The target was the RNA-binding PUA-like domain-containing protein of rRNA small subunit methyltransferase F, from Archaea.

Target sequence: MQKLKILNTREIKEISEKIKEQYSCDYDFSEYAVFMNRKNKIYLINKDIGNIKFDKLRIDALGLYFGEVNVGKVRFSIEGSQIIGEIAEKNVLELDDKQSRDWMSGIDLDVKTDMEGFVIVKNKEDFLGCGKVVDSKLLNYVPKTRRV

Starting nanobody, numbered sequentially along the chain: QVQLVESGGGLVQPGGSLRLSCAASGSIFRLENVGWYRQAPGKQRELVAHIISGGLIGYADSVKGRFTISRDNAKNTVYLQMNSLKPEDTAVYYCNEIKEVDVDDDGEITPVPVSWGQGTQVTVSS

Predicted complex (target, then binder):
């Protein structure tokens, strides 16, 4: 059993401000109800599911895992990176095809970049989640269940 | 520090209508995520309607099509419009802020209750 907080308008704005600082973009959550668990994982539930009883809503079946707040910054899921990556103006790290295959296999990569900290990972037009650059290593956060 | 105050209950005949109000008192707290509950004599308190930021609205099957929840942000008030009332709707009605929910292993969501107010009595009787 998991406990979720339903974020209010001010709390949602704080997340948008973190995203703006990290990726130089403005994202509007107004189409969603925004939930957060005790591990600071963020889930989005779309308004278009209106009239569904609250006690019959399945969070995994009806919601989108967006990302988590980690030490004052947002680390995206694969789906969150697809949303934010389309509008991000910085901290998007491009991988070639070989790096992309290794990345989706759950491998940390050696990278040459000035970027530090959390980055959205991209190959061509595909956003592949979020990683963290530390000392020229891109640490891999692709979940085991999503690896190929 | 925020107390929610229910009002608008009363005695009505079957088929009648009432509008319940849920207002915050004593602060500039904005009322965003609210559930309406009811408790009939000898029964457990049950959620009958909810409204969540982002426009998520839901109803219990027993009231769907007859009850309508709405929010007036200018008045900081949540309403429950109850039409086509039946004797089975007789209960004390409560509103409550939904700040947290429990999600079970099947993914079903249940609001975590906070302190209840006095509620407002609705009686449907001929």
């Amino acid at each position: 059993m998991q406990k979720l907080k339903i974020l209010n308008t001010r709390e949602i704005k704080e997340i948008s401000e973190k995203i703006k600082e990290q990726y130089s973009c403005d994202y509007d959550f107004s189409e969603y109800a925004v939930f957060m668990n005790r591990k600071n994982k963020i889930y989005l539930i779309n308004k278009d599911i209106g009239n569904i009883k609250f006690d019959k809503l399945r969070i995994d079946a009806l919601g989108l895992y967006f990302g988590e707040v980690n030490v004052g910054k947002v680390r995206f899921s694969i789906e969150g990176s697809q949303i934010i990556g389309e509008i991000a103006e910085k901290n998007v790290l491009e991988l070639d095809d070989k790096q992309s295959r290794d990345w989706m296999s759950g491998i940390d990569l050696d990278v040459k970049t000035d970027m530090e900290g959390f980055v959205i990972v991209k190959n061509k037009e595909d956003f592949l989640g979020c990683g963290k650059v530390v000392d020229s290593k891109l640490l891999n956060y692709v979940p085991k269940t999503r690896r190929v | 520090q925020v107390q929610l105050v229910e009002s608008g209950g009363g005695l009505v005949q079957p088929g009648g209508s009432l509008r319940l109000s849920c207002a915050a008192s004593g602060s500039i707290f904005r009322l965003e995520n609210v559930g309406w509950y009811r408790q009939a004599p000898g029964k457990q308190r049950e959620l009958v309607a909810h409204i969540i930021s982002g426009g998520l609205i839901g109803y219990a099957d027993s009231v769907k099509g007859r009850f309508t929840i709405s929010r007036d942000n200018a008045k900081n008030t949540v309403y429950l419009q109850m039409n086509s009332l039946k004797p089975e709707d007789t209960a004390v009605y409560y509103c409550n802020e939904i700040k947290e929910v429990d999600v079970d292993d099947d993914g079903e969501i249940t609001p975590v209750p906070v302190s209840w107010g006095q509620g407002t009595q609705v009686t449907v009787s001929s």

All structures were modelled, and every statement about binding is a prediction from a computed interface, not a measurement.

The first variant swapped D to V at position 102 and I to Y at position 109, both in the binder's CDR3, and was computed to be neutral. V102 still lay against target M1 but could not keep the salt bridge to K3. Y109 held the backbone hydrogen bond to target L57 and the packing on L57 and I59, trading F54 for L4 and F35. The starting design remained the baseline.

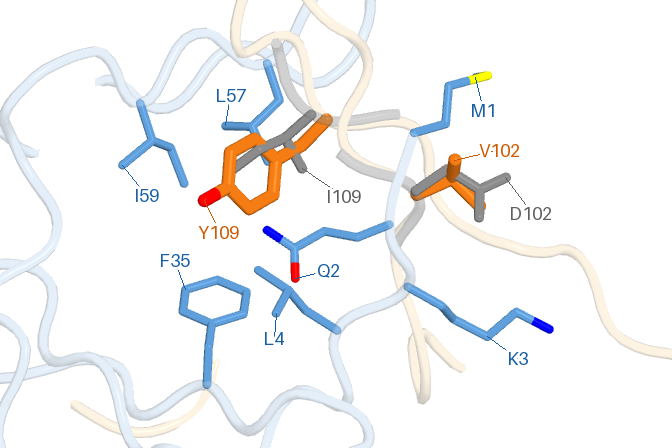
D to V at 102 and I to Y at 109 near target M1, K3, F35 and L57, with old side chains gray, new ones orange and target residues blue. In every panel, a dashed line is a polar contact in that particular model; some don't hold up in repeat predictions, and the text doesn't count them.

Swapping V to D at position 103 in CDR3 gave a poorer predicted binder. The valine had formed a backbone hydrogen bond with target Q2 and rested against Q2, L4 and I59. The aspartate variant could not be placed reliably on the target. A charge beside that leucine and isoleucine was probably costly to shield from water.

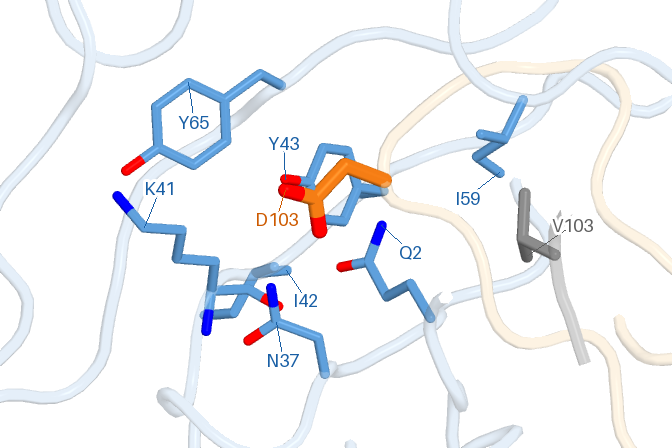
V to D at 103, laid onto the baseline's pose, with target Q2, Y43 and I59.

The CDR3 swap of E to D at position 100 performed on par with the baseline in silico. The glutamate had leaned on target K3, whereas the shorter aspartate only grazed L4 and K5. That contact with K3 apparently counted for little.

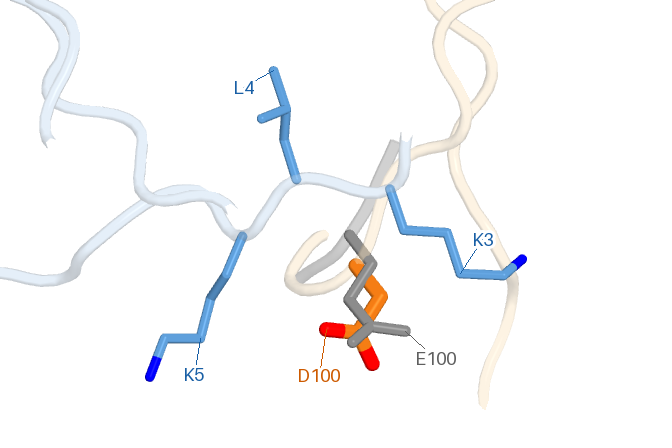
E to D at 100 beside target K3, L4 and K5.

In CDR2, G to A at position 55 outperformed the baseline in silico. Glycine had scarcely reached target K47, but the added methyl group packed against it, and binder S53 settled onto target A33. A lysine's long hydrocarbon stem offers nonpolar surface, which may explain the gain. Binder E32 and H50 lost some contacts, yet this variant became the baseline.

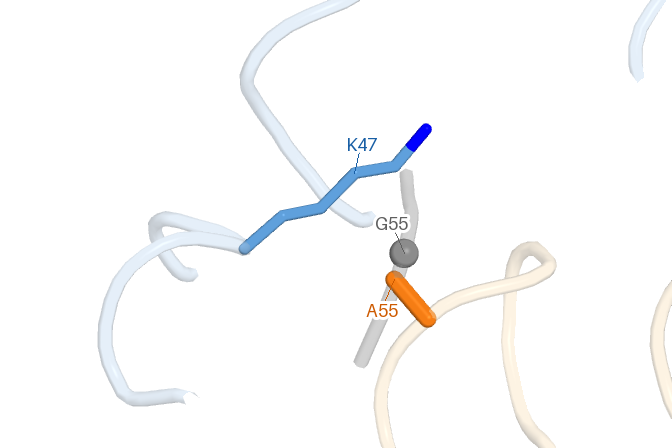
G to A at 55 next to target K47.

Combining G to R at position 107 with I to F at position 109, both in CDR3, was computed to be unfavorable. R107 lay against target I59 and D60 but lacked the glycine's backbone hydrogen bond to I59. F109 kept I59 and exchanged L57 for F35 and I45. Since an aromatic residue at 109 had been tolerated earlier, the lost glycine was the likelier cause, though neither swap was tested alone.

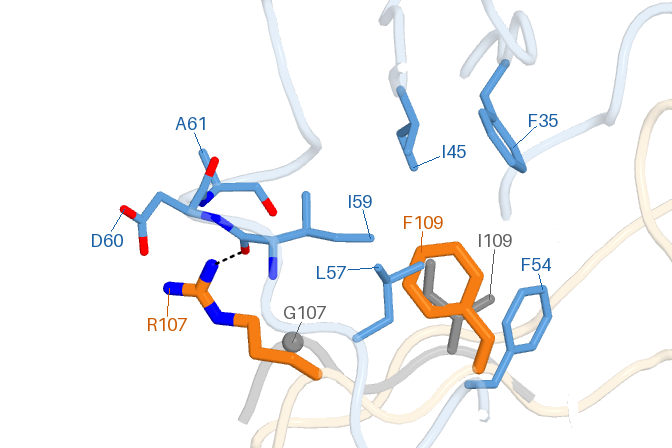
G to R at 107 and I to F at 109 among target F35, I45, I59 and D60.

A variant with V to W at position 101 in CDR3 underperformed in silico. The valine had fitted among target L4, I6 and F35. Tryptophan kept the backbone bond to L4 and reached F54, but no longer packed on L4. Binder V103 also lost L4, and G107 lost its bond to target I59, suggesting that the bulky ring disturbed the rest of the loop.

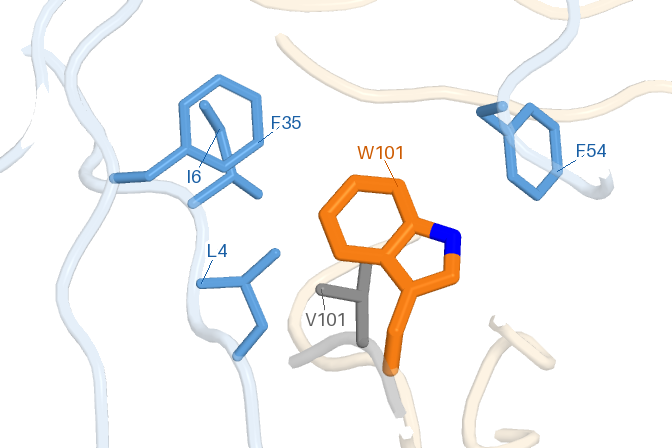
V to W at 101 among target L4, I6, F35 and F54.

Two CDR2 swaps, S to N at position 53 and A back to G at position 55, left predicted binding about level. The serine's packing on target A33 and backbone bond to K47 gave way to glancing contacts around L7 to T9, and G55 hardly touched K47. Binder E32 regained contacts with target N8 and T9, perhaps compensating. The baseline kept S53 and A55.

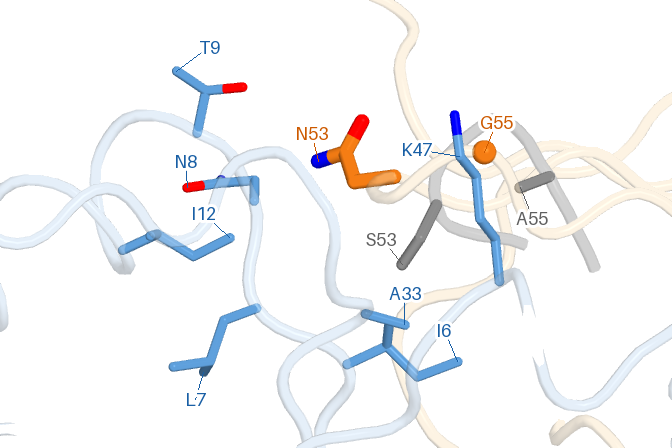
S to N at 53 and A to G at 55 near target N8, T9, A33 and K47.

Pairing I to G at position 52 in CDR2 with T to V at position 110 in CDR3 produced a far poorer predicted binder. No dependable pose emerged. In the baseline, binder I52 had covered target I6, while T110 had made no consistent contact. Removing that nonpolar side chain was the more plausible cause, although the pair could not be separated.

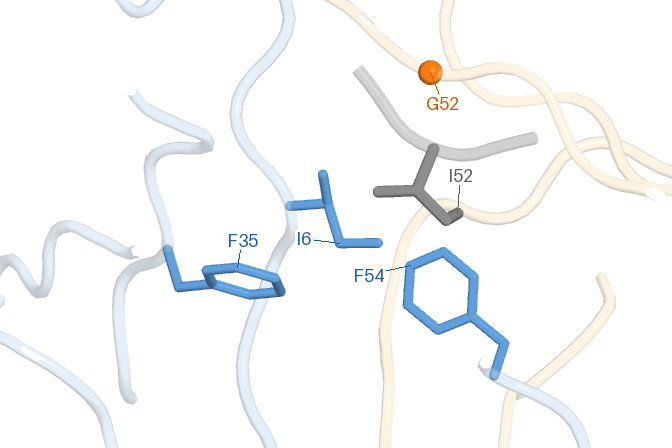
I to G at 52 with target I6, F35 and F54.

Swapping L to F at position 56 in CDR2, together with V to W at position 101, was unfavorable in the computation. L56 had touched target K47 and I49, and F56 spread across target A33, I45, K47 and I52. W101 kept its backbone bond and met target F35 and L57, but its side chain left L4 and I6. Tryptophan had already underperformed alone, so the effect of F56 stayed unresolved.

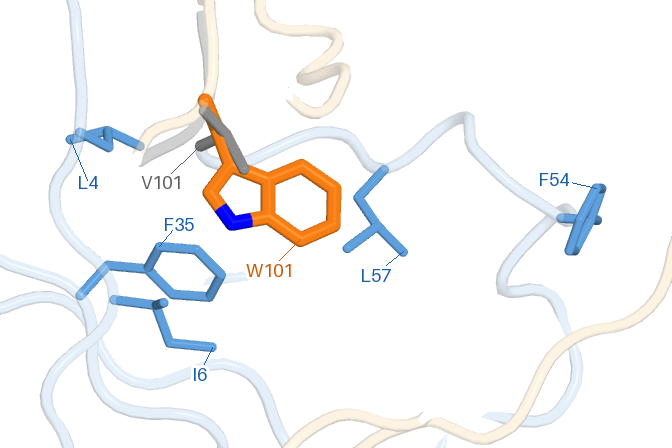
V to W at 101 with target L4, I6, F35 and L57.

Shortening I to V at position 109 made no appreciable difference in silico. The valine stayed on target L57 and touched F54 in place of I59, while binder V101 slipped off target I6. Position 109 seemed to accept nonpolar side chains of different sizes, and the isoleucine was retained.

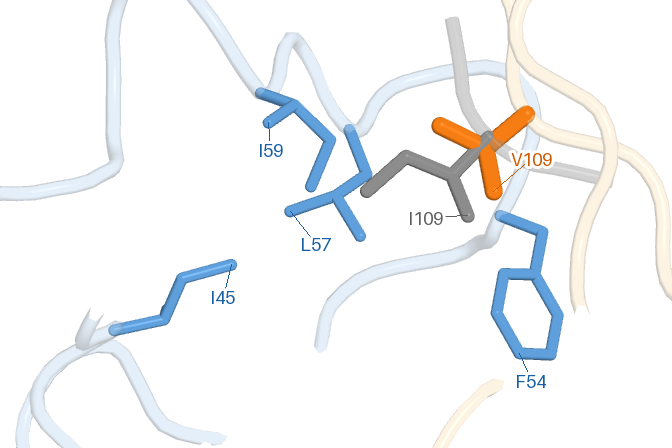
I to V at 109 near target F54, L57 and I59.

The CDR3 variant with V to T at position 101 and D to S at position 104 underperformed the baseline in silico. Threonine preserved the backbone bond to target L4 and the packing on I6, and gained F54, but lost side-chain contact with L4 and F35. Position 104 went from brushing target M1 to no lasting contact. Threonine resembles valine in shape, so its hydroxyl probably suited this nonpolar patch poorly, though S104 may have contributed.

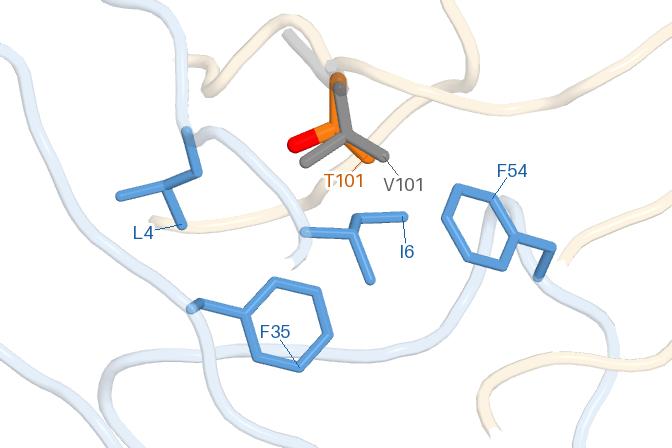
V to T at 101 among target L4, I6, F35 and F54.

With D to Y at position 102, the computed outcome was essentially unchanged. In this baseline the aspartate only skimmed target Q2 and K3. Tyrosine lay against M1 and K3, and binder V112 also reached K3. Extra contact at the target's N-terminus brought no evident benefit, and the swap was not kept.

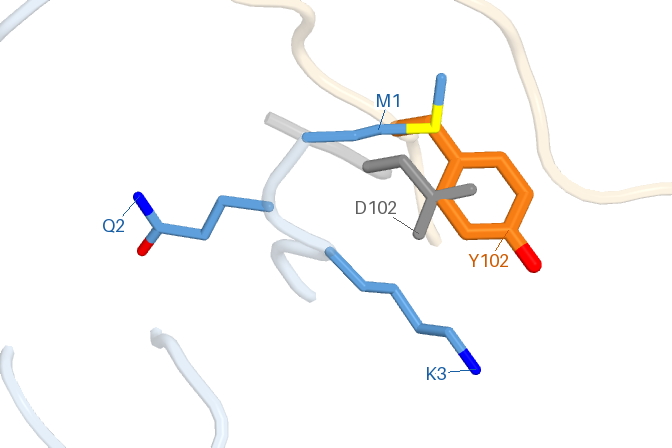
D to Y at 102 beside target M1, Q2 and K3.

Swapping G to N at position 58 in CDR2 and E to I at position 108 in CDR3 yielded a better predicted binder. The glycine had been just within reach of target F54, and the glutamate had only skirted D55, L57 and R58. Now N58 hydrogen-bonded to the backbone of target D55, I108 packed against K56, and binder I52 gained target F35. Both swaps turned marginal contacts with one target loop into definite ones, so either might have helped. Both entered the baseline.

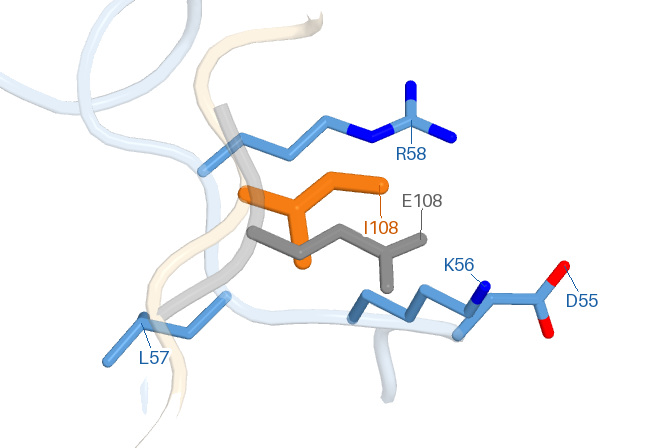
E to I at 108 along target D55, K56, L57 and R58.

In CDR3, K to L at position 99 plus V to G at position 112 was computed to be unfavorable. L99 made the same backbone bond to target I6 as the lysine, and G112 lost only a faint touch on K3. These contacts did not explain the decline. Glycine may have left the base of the loop too flexible.

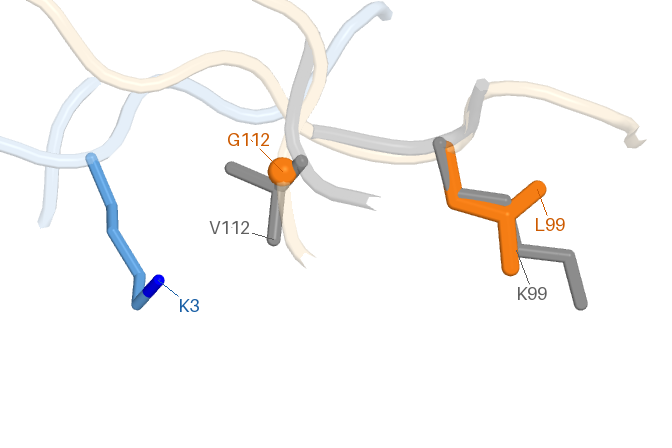
K to L at 99 and V to G at 112, with target K3.

A variant joining I to P at position 98 in CDR3 with the same K to L at position 99 outperformed the baseline in silico. P98 packed on target I6 as the isoleucine had, and L99 maintained the backbone bond. Elsewhere, binder L56 gained target F35 and E100 gained L4. Proline restricts the backbone and might have steadied the loop, but its effect was not isolated from that of L99. The pair was carried forward as the new baseline.

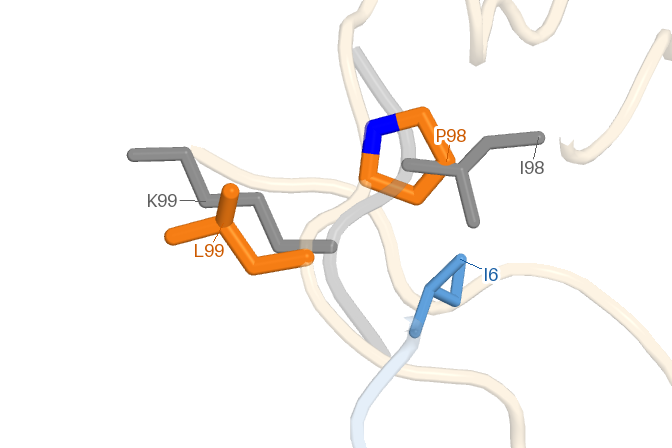
I to P at 98 and K to L at 99 beside target I6.

Swapping L to M at position 99 and E to Y at position 100 gave a comparable predicted binder. Methionine kept the backbone bond to target I6, and tyrosine extended the glutamate's contact with L4 to K3 and K5. As with the earlier aspartate, changing the side chain at 100 seemed to matter little. The baseline stood.

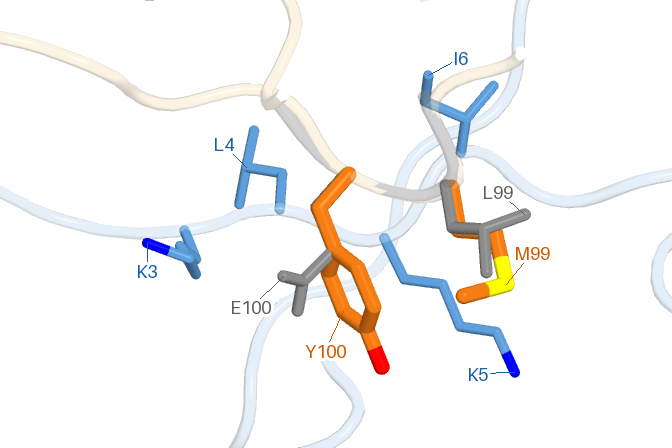
L to M at 99 and E to Y at 100 along target K3 to I6.

Enlarging I to W at position 52 underperformed in silico. Tryptophan added target A33 and L57 to the isoleucine's I6 and F35, but the binder shifted on the target. Binder S53, A55 and L56 lost their packing on target A33, K47 and F35, respectively, although E32 recovered N8 and T9. The ring was probably too large to let CDR2 sit closely.

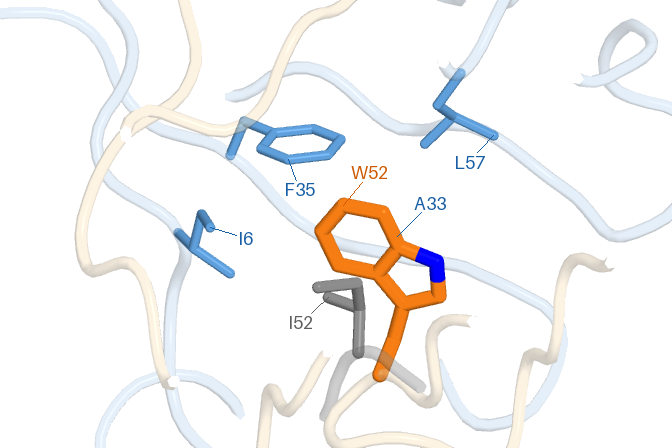
I to W at 52, with the old binder laid onto the new pose, near target I6, A33, F35 and L57.

The best design overall carried five swaps: G to A at position 55, G to N at 58, I to P at 98, K to L at 99 and E to I at 108. It was a far better predicted binder than the start, with a confidently modelled interface.

Final sequence: QVQLVESGGGLVQPGGSLRLSCAASGSIFRLENVGWYRQAPGKQRELVAHIISGALINYADSVKGRFTISRDNAKNTVYLQMNSLKPEDTAVYYCNEPLEVDVDDDGIITPVPVSWGQGTQVTVSS

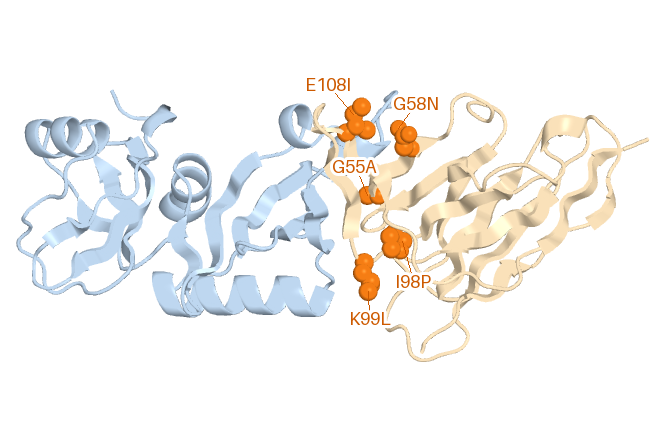
The whole final complex, with the target pale blue, the binder pale orange and side chains that differ from the start as orange spheres.

Overall, the predictions favored a binder that paired its backbone with the target's and covered the nonpolar patch of target L4, I6, F35, L57 and I59. Binder positions 99, 101 and 103 bonded to the backbone of target I6, L4 and Q2, while G107 and I109 bonded to I59 and L57. Medium-sized aliphatic side chains suited the core: isoleucine at binder position 52 and valine at 101 and 103.

Around that core, the models favored alanine at binder position 55 against target K47, N58 together with I108 on the target's D55 to R58 loop, and P98 together with L99. Binder L56 bridged target A33, F35, I45, K47 and L57, and framework K64 formed a salt bridge with target D55. Binder positions 100 and 102 tolerated varied side chains, and 109 accepted several hydrophobic ones.

The predictions argued against tryptophan at binder positions 52 and 101 and aspartate at 103. On the weaker evidence of paired swaps, they also disfavored threonine at 101, arginine at 107 and glycine at 52 or 112.